Changing a nanobody against the protein P30636

We begin with a nanobody of 120 residues that could not be placed with confidence anywhere on its target, the protein with UniProt accession P30636. Nothing was measured in a laboratory: the structures were computed, and each effect was judged from them.

The target sequence: MSKKLKPFEILEDSCASVCIWLNGEPTAISNRAENLWNKAKYRVATDGAVNEILKRKSFVEWPHIICGDFDSINKQIDTKNAKVVHLPDQDYTDLSKSVQWCLEQKTLTSWEFENIVVLGGLNGRFDHTMSTLSSLIRFVDSQTPVIVLDSRNLVLAVPTGDSNLDVNLEMTTKMCGIIPIVQKETIVSSIGLKYEMENLALEFGKLISTSNEVTTSQVFLKSSSSLIFSIELENWVYKLDSL

The starting binder: EVQLVESGGGLVQPGRSLTLSCAASGFTFSSYYMGWYRQAPGKQRELVAAIYSGGKLYADSVKGRFTISRDNAKNSIYLQMNSLRPEDTALYYCARYSRGEWYSSGFDYWGQGTQVTVSS

Structure prediction before any mutation:
Amino acid sequence: MSKKLKPFEILEDSCASVCIWLNGEPTAISNRAENLWNKAKYRVATDGAVNEILKRKSFVEWPHIICGDFDSINKQIDTKNAKVVHLPDQDYTDLSKSVQWCLEQKTLTSWEFENIVVLGGLNGRFDHTMSTLSSLIRFVDSQTPVIVLDSRNLVLAVPTGDSNLDVNLEMTTKMCGIIPIVQKETIVSSIGLKYEMENLALEFGKLISTSNEVTTSQVFLKSSSSLIFSIELENWVYKLDSL
Amino acid sequence: EVQLVESGGGLVQPGRSLTLSCAASGFTFSSYYMGWYRQAPGKQRELVAAIYSGGKLYADSVKGRFTISRDNAKNSIYLQMNSLRPEDTALYYCARYSRGEWYSSGFDYWGQGTQVTVSS
């Protein structure tokens, strides 16, 4: 059964999303990210992000939820009307705990949303970037897609089997990568890329697909294991000027 | 000594076919990714097709028209080029690489190339 992936829906005005703001790395947050945060149906900040949100209080809405471990809550930050949620489990990353909590809200509190968008997690300490990718793979089979975004990148996991990926060609430079991060040989076939794969064996440390390019708005991927797909976002002034 | 010797180029009319061959020697052929690159006058060298034991890769400009294959017993790779167009005119290189990085990397070795000219 082919899975339909529509990661660019998070950039459309009508999409209901949860937005998770992970780390407060200043250079990772763009105007696009601020707009996504402000329009999000539910805004969830981890404790590491609160100071950065405070610095931007004239440009970004306050979180609905502030979550994290006990030490972050004791930083004497005015939480205002945000609900504080303790996520103390030390066996999981902040991203994994935040995503899991949000998914539980669909059942426990009847939250309704179509996507989880993650801001941060691709910059700063590199081991945290690797942890973000691990969390994407962990949730690859979720009914609710998880998409990570920064100023230049849109990143998601692609599941085993057949996937159709909708790409908004106007919002991307089209440069993309197909990264076999799972620790085994991954056989990939594709349609809609500049360098098409035909039962090509990818494996981290042997062969990966970087500097590829989407050529169509519908990209087909067949994969024997989960993958990370990354695509570079268009940040061209032309689109901003024409508004 | 690593050697890659291309053959099979020539002058052909549009719509016709050619098969390029590359004979390799001086290394354990089956252990390496192999590919075909081409360079038209005044342009950068570009990847056309690549092959490893697990699969093949093609540039979108040639997908459906070109087929790469390899014969490990003969230490050779081939490029079957069908429905040739004037835009396929280029010097075609056989290349070896064993790295896991795709096609923006430089090659370890390549041959002198074989010229393919498509014109009426």

Numbering runs sequentially along each chain, not by an antibody scheme. Each round started from the running best, initially this design.

1. The first change, S53E, put a negative charge in CDR2, replacing a serine with no assignable contacts. With S53E included, the binder was predicted to fare just as poorly as the running best. It still had no reliable placement, and the change was dropped.

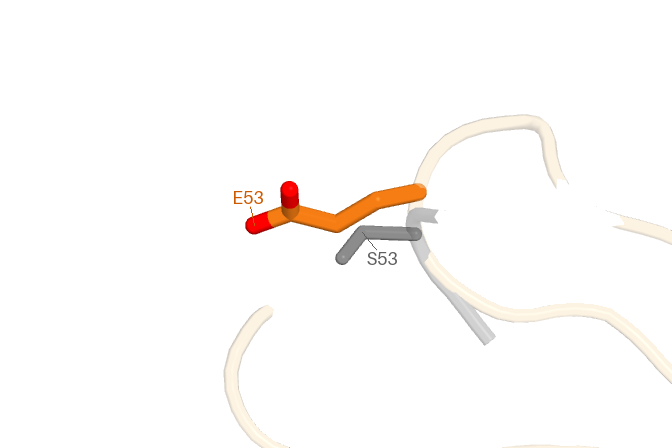
S53E, with the old side chain gray and the new one orange; target residues, blue in the close-ups, are too distant to appear here. Dashes in these pictures mark polar contacts in a single prediction; only those that persist from model to model count as bonds in the text.

2. W102K exchanged a large aromatic residue in CDR3, also without known partners, for a flexible, positive lysine. In this variant, the modelled interaction stayed equally poor. There was no trustworthy interface to interpret, and Trp102 remained.

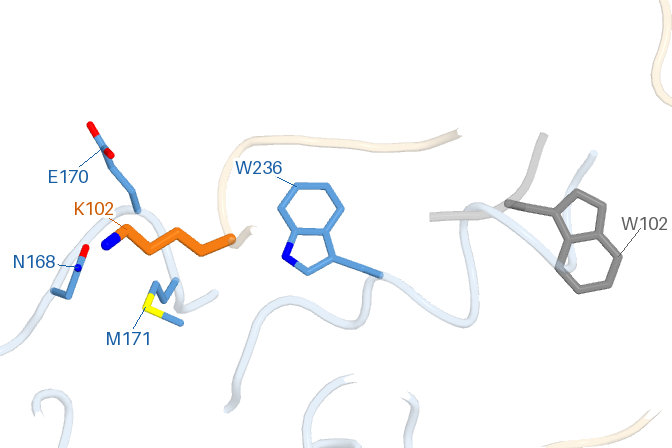
W102K, with the old binder laid onto the new pose, beside target Asn168, Glu170, Met171 and Trp236.

3. R99T+E101S replaced two long, charged CDR3 residues, neither with assignable contacts, with short hydroxyl-bearing ones. Introduced together, they greatly improved predicted binding and were carried forward. The binder now had a site: its Thr99 grazed target Gly205 and Lys206, and its Ser101 hydrogen-bonded to target Thr210. Removing an arginine near a target lysine may have relieved repulsion, and shorter side chains may have let the loop approach, but neither change can be credited alone.

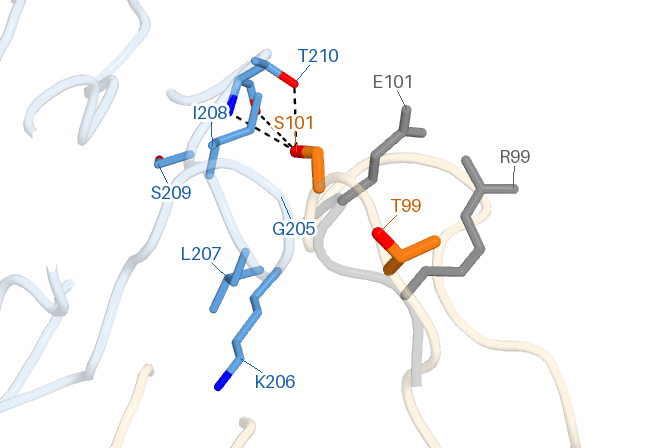
R99T+E101S beside the target stretch from Gly205 to Thr210.

4. Next came G55Y+Y97W. Gly55 in CDR2 had brushed target Glu198, Asn199 and Leu200, while Tyr97 in CDR3 had rested against target Leu207. According to the prediction, this variant bound far worse than the running best, and it was discarded. It no longer had a dependable placement. Added bulk may have crowded the target's strands, or CDR2 may have needed glycine's flexibility.

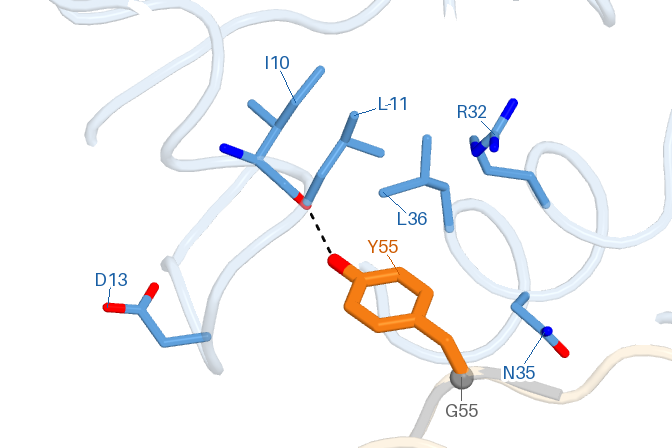
G55Y, with the old binder laid onto the new pose, near target Ile10, Leu11, Asp13, Arg32, Asn35 and Leu36.

5. S53E+G54Q+S98T+T99S+Y103T altered both CDR2 and CDR3. Ser53 and Ser98 had lacked steady partners, Gly54 had grazed target Glu198, and Thr99 had grazed target Gly205 and Lys206. Tyr103 had lain against target Tyr195 and Ser211. With these changes, the design ranked above the running best in predicted binding and replaced it. Thr103 kept the tyrosine's partners and added a hydrogen bond to the backbone of target Thr210. Thr98 just reached target Lys206, while the other three positions behaved as before. A smaller residue at binder position 103 may have fitted more easily, though its contribution was not isolated.

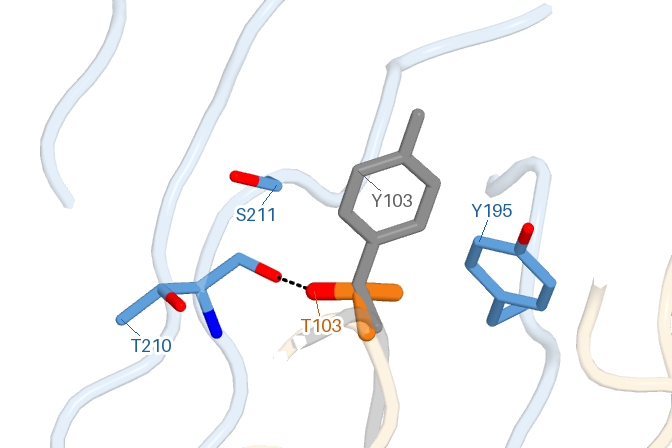
Y103T with target Tyr195, Thr210 and Ser211.

6. S99T+T103V added a methyl group to Ser99, which had skimmed target Gly205 and Lys206, and removed the hydroxyl from Thr103, which had bonded to target Thr210. With this pair included, predicted binding tracked the running best closely, so neither was kept. Val103 still met target Tyr195 and Ser211, but without the hydrogen bond. Elsewhere, binder Trp102 gained contact with target Leu202, while binder Leu57 and Gly100 lost contacts. The bond from position 103 thus seemed dispensable.

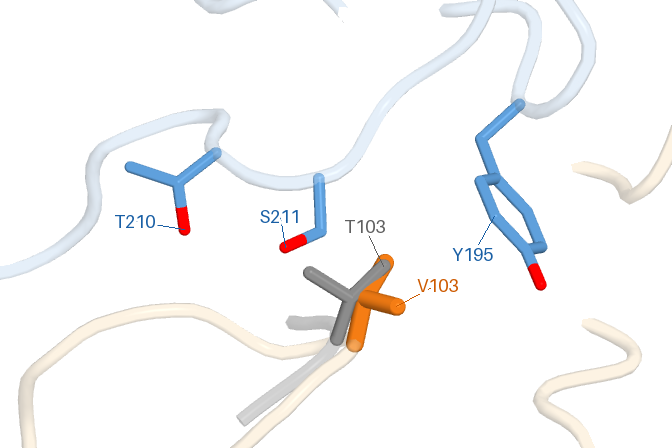
T103V with target Tyr195, Thr210 and Ser211.

7. K63R+S99T paired the same change at the lightly contacting Ser99 with one in the framework, where Lys63 had formed a salt bridge with target Glu196. In this variant, the computed interaction was preserved, and the running best stood. Thr99 touched what serine had, while Arg63 bridged both Glu196 and Glu198 of the target. Either positive residue apparently suited this acidic strand. Lost packing by binder Leu57 and Thr103 may have offset the added bridge.

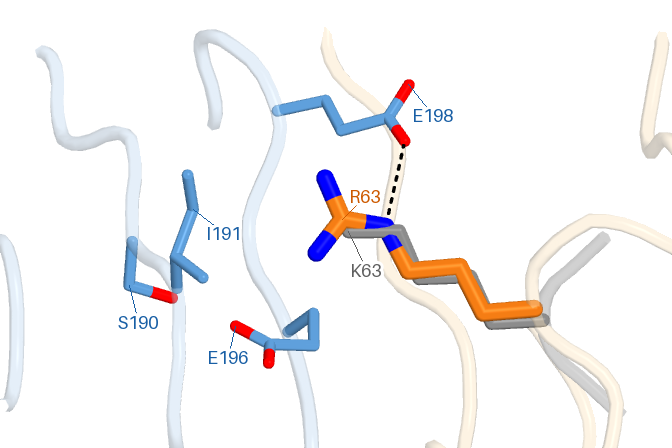
K63R with target Ser190, Ile191, Glu196 and Glu198.

8. S101Y put a large ring in CDR3, where Ser101 had nestled against target Ile208 and Thr210 and hydrogen-bonded to both. When introduced into this binder, it impaired predicted binding and was rejected. Tyr101 made only a backbone hydrogen bond with target Lys206. Its neighbours shifted too: Gly100 lost its bond to target Ile208, and Thr103 lost its hold on target Tyr195 and Thr210, although Ser104 reached target Tyr195 and Ser211. The ring probably did not fit the serine's space and rearranged the loop unfavourably.

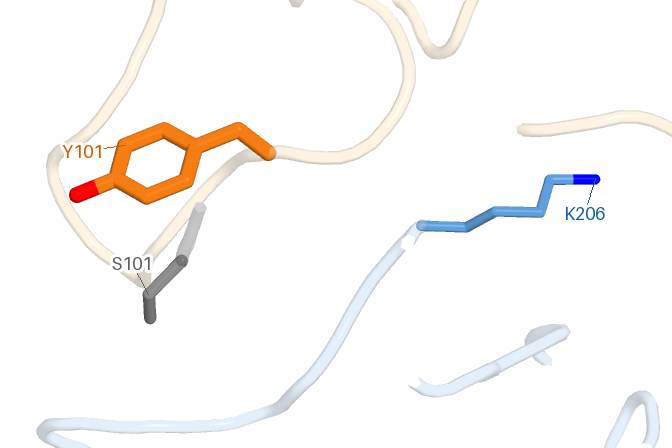
S101Y, with the old binder laid onto the new pose, beside target Lys206.

9. A59V+S101I+S104A made three positions more hydrophobic. Ala59 in CDR2 had touched target Tyr195, Ser101 had bonded to target Ile208 and Thr210, and Ser104 in CDR3 had no regular partner. According to the prediction, the variant bound slightly better, and it became the running best. Val59 lay against both Lys194 and Tyr195 of the target, but Ile101 and Ala104 made no lasting contact, and binder Thr103 lost its contacts too. Valine, which favours strands, may have compensated, though the contacts do not fully explain the gain. Evidently the hydrogen bonds of Ser101 were not essential in this combination.

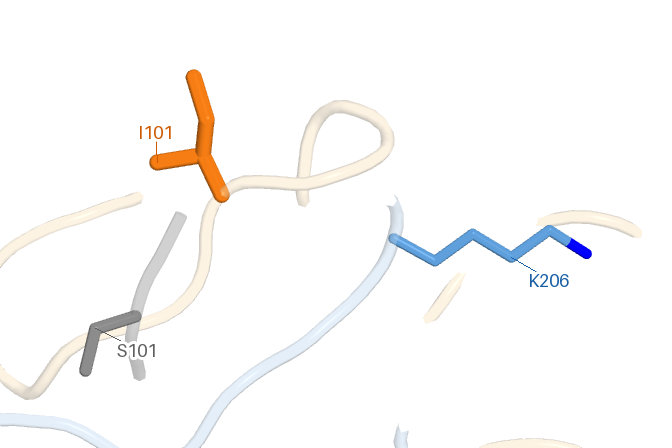
S101I, with the old binder laid onto the new pose, beside target Lys206.

10. A104S restored the serine where Ala104 had no steady contact. With A104S, the design ranked alongside the running best in predicted binding, and alanine stayed. Ser104 found no partner either. Binder Ser99 and Ile101 gained some packing, while binder Lys63 lost a salt bridge it had by then formed with target Glu198. This suggests that alanine had contributed little to the previous round.

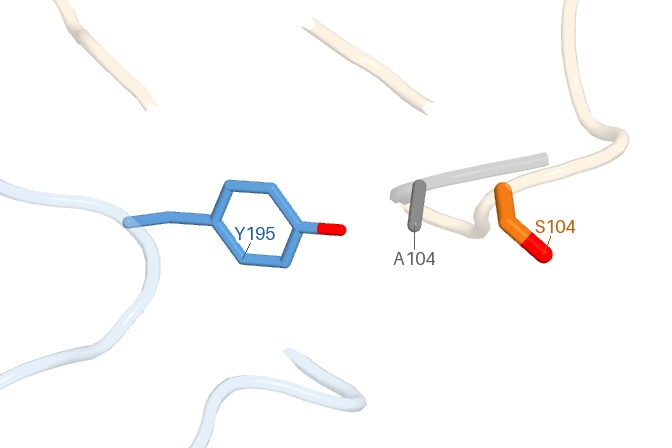
A104S near target Tyr195.

11. K56E+W102Y+T103S reversed a charge in CDR2 and trimmed two CDR3 residues. Lys56 had shared a backbone hydrogen bond with target Glu198, Trp102 had covered target Leu200 and Leu207, and Thr103 had no stable contact. With all three included, the binder was predicted to underperform the running best by a wide margin, and they were dropped. No reliable pose survived. Glutamate may have been repelled by the acidic strand, and tyrosine may have covered the leucines less well, but these effects could not be separated.

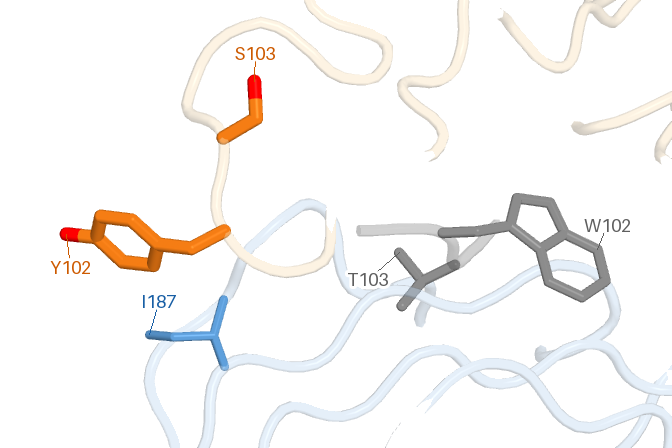
W102Y+T103S, with the old binder laid onto the new pose, near target Ile187.

12. T103I placed a larger, nonpolar side chain where Thr103 had lacked a steady partner. In the T103I variant, the modelled interaction was about as strong as before, so threonine was retained. Ile103 leaned on target Leu207, and binder Trp102 gained contacts with target Tyr195, Ile208 and Thr210. Why these additions brought no benefit was unclear.

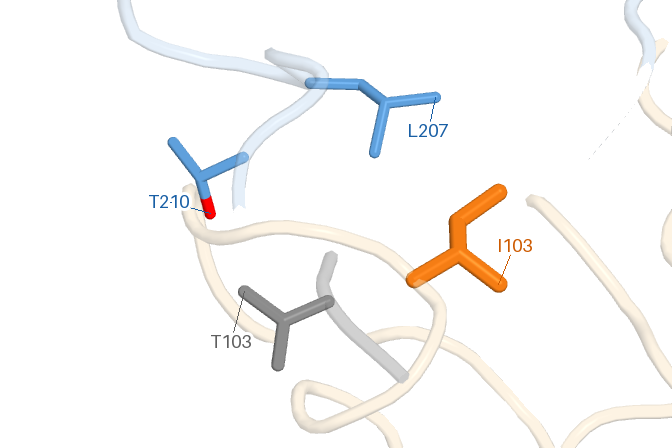
T103I with target Leu207 and Thr210.

13. M34Y+Q54K changed Met34 in CDR1, which had not engaged the target, and Gln54 in CDR2, which had brushed target Glu198. Introduced together, they had essentially no effect on predicted binding and were not kept. Tyr34 remained unengaged, whereas Lys54 formed a salt bridge with target Glu185 and a backbone hydrogen bond with target Ala201. Binder Tyr52 gained packing, but binder Tyr33, Tyr58 and Val59 each lost some, so the interface seemed to trade one set of contacts for another.

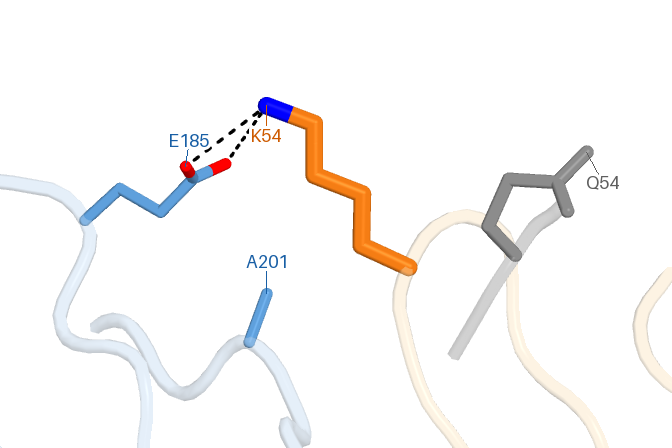
Q54K, with the old binder laid onto the new pose, beside target Glu185 and Ala201.

14. Q54K+K63R+A104S combined three changes we have already met. Gln54 had grazed target Glu198, Lys63 had bridged target Glu196 and Glu198, and Ala104 had no partner. According to the prediction, this variant bound worse than the running best, and it was set aside. This time Lys54 only grazed target Glu198, and Ser104 stayed free. Arg63 still touched target Glu196 but kept only the bridge to Glu198. That loss may have mattered, although binder Trp102 and Thr103 gained contacts, leaving the cause uncertain. Changes tolerated in separate rounds were not tolerated together.

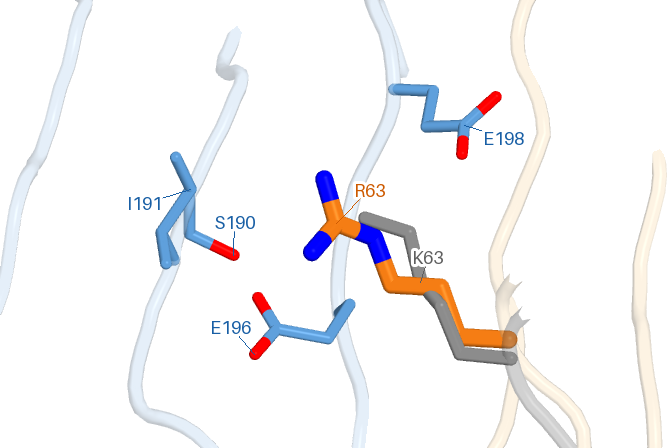
K63R beside target Ser190, Ile191, Glu196 and Glu198.

The overall best came from round 9 and carried S53E+G54Q+A59V+S98T+R99S+E101I+Y103T+S104A. It was predicted to bind far better than the start, with moderate confidence in its interface.

Its sequence: EVQLVESGGGLVQPGRSLTLSCAASGFTFSSYYMGWYRQAPGKQRELVAAIYEQGKLYVDSVKGRFTISRDNAKNSIYLQMNSLRPEDTALYYCARYTSGIWTASGFDYWGQGTQVTVSS

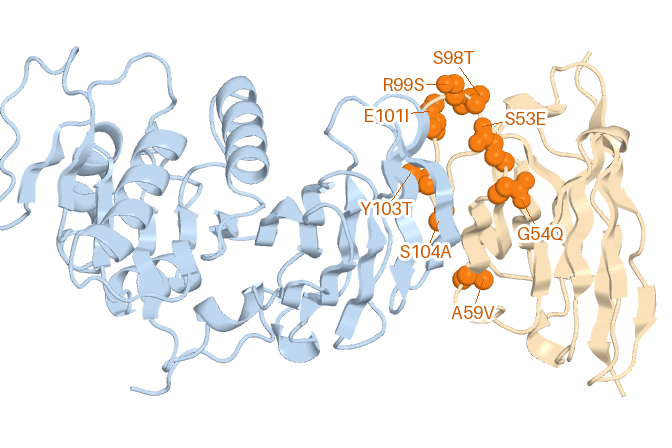
The whole final complex, with the target pale blue, the binder pale orange and side chains that differ from the start as orange spheres.

So what did this target want? The predictions favoured a binder lying along target Lys194 to Glu198, held by backbone hydrogen bonds from its own Lys56, Tyr58 and Asp60. They favoured nonpolar side chains at binder positions 47, 57 and 59 around target Tyr195, and the binder's aromatic Tyr33 and Trp102 over target Leu200 and Leu207. A positive residue at binder position 63 complemented target Glu196 and Glu198, with arginine offering no advantage over lysine.

In CDR3, they favoured serine or threonine at 99, an uncharged, nonaromatic residue at 101, and threonine, valine or isoleucine at 103. They argued against tyrosine at 101 and against the combinations G55Y+Y97W, K56E+W102Y+T103S and Q54K+K63R+A104S. Extra contacts alone were a poor guide to predicted binding, since a gain in one place often came with a loss in another.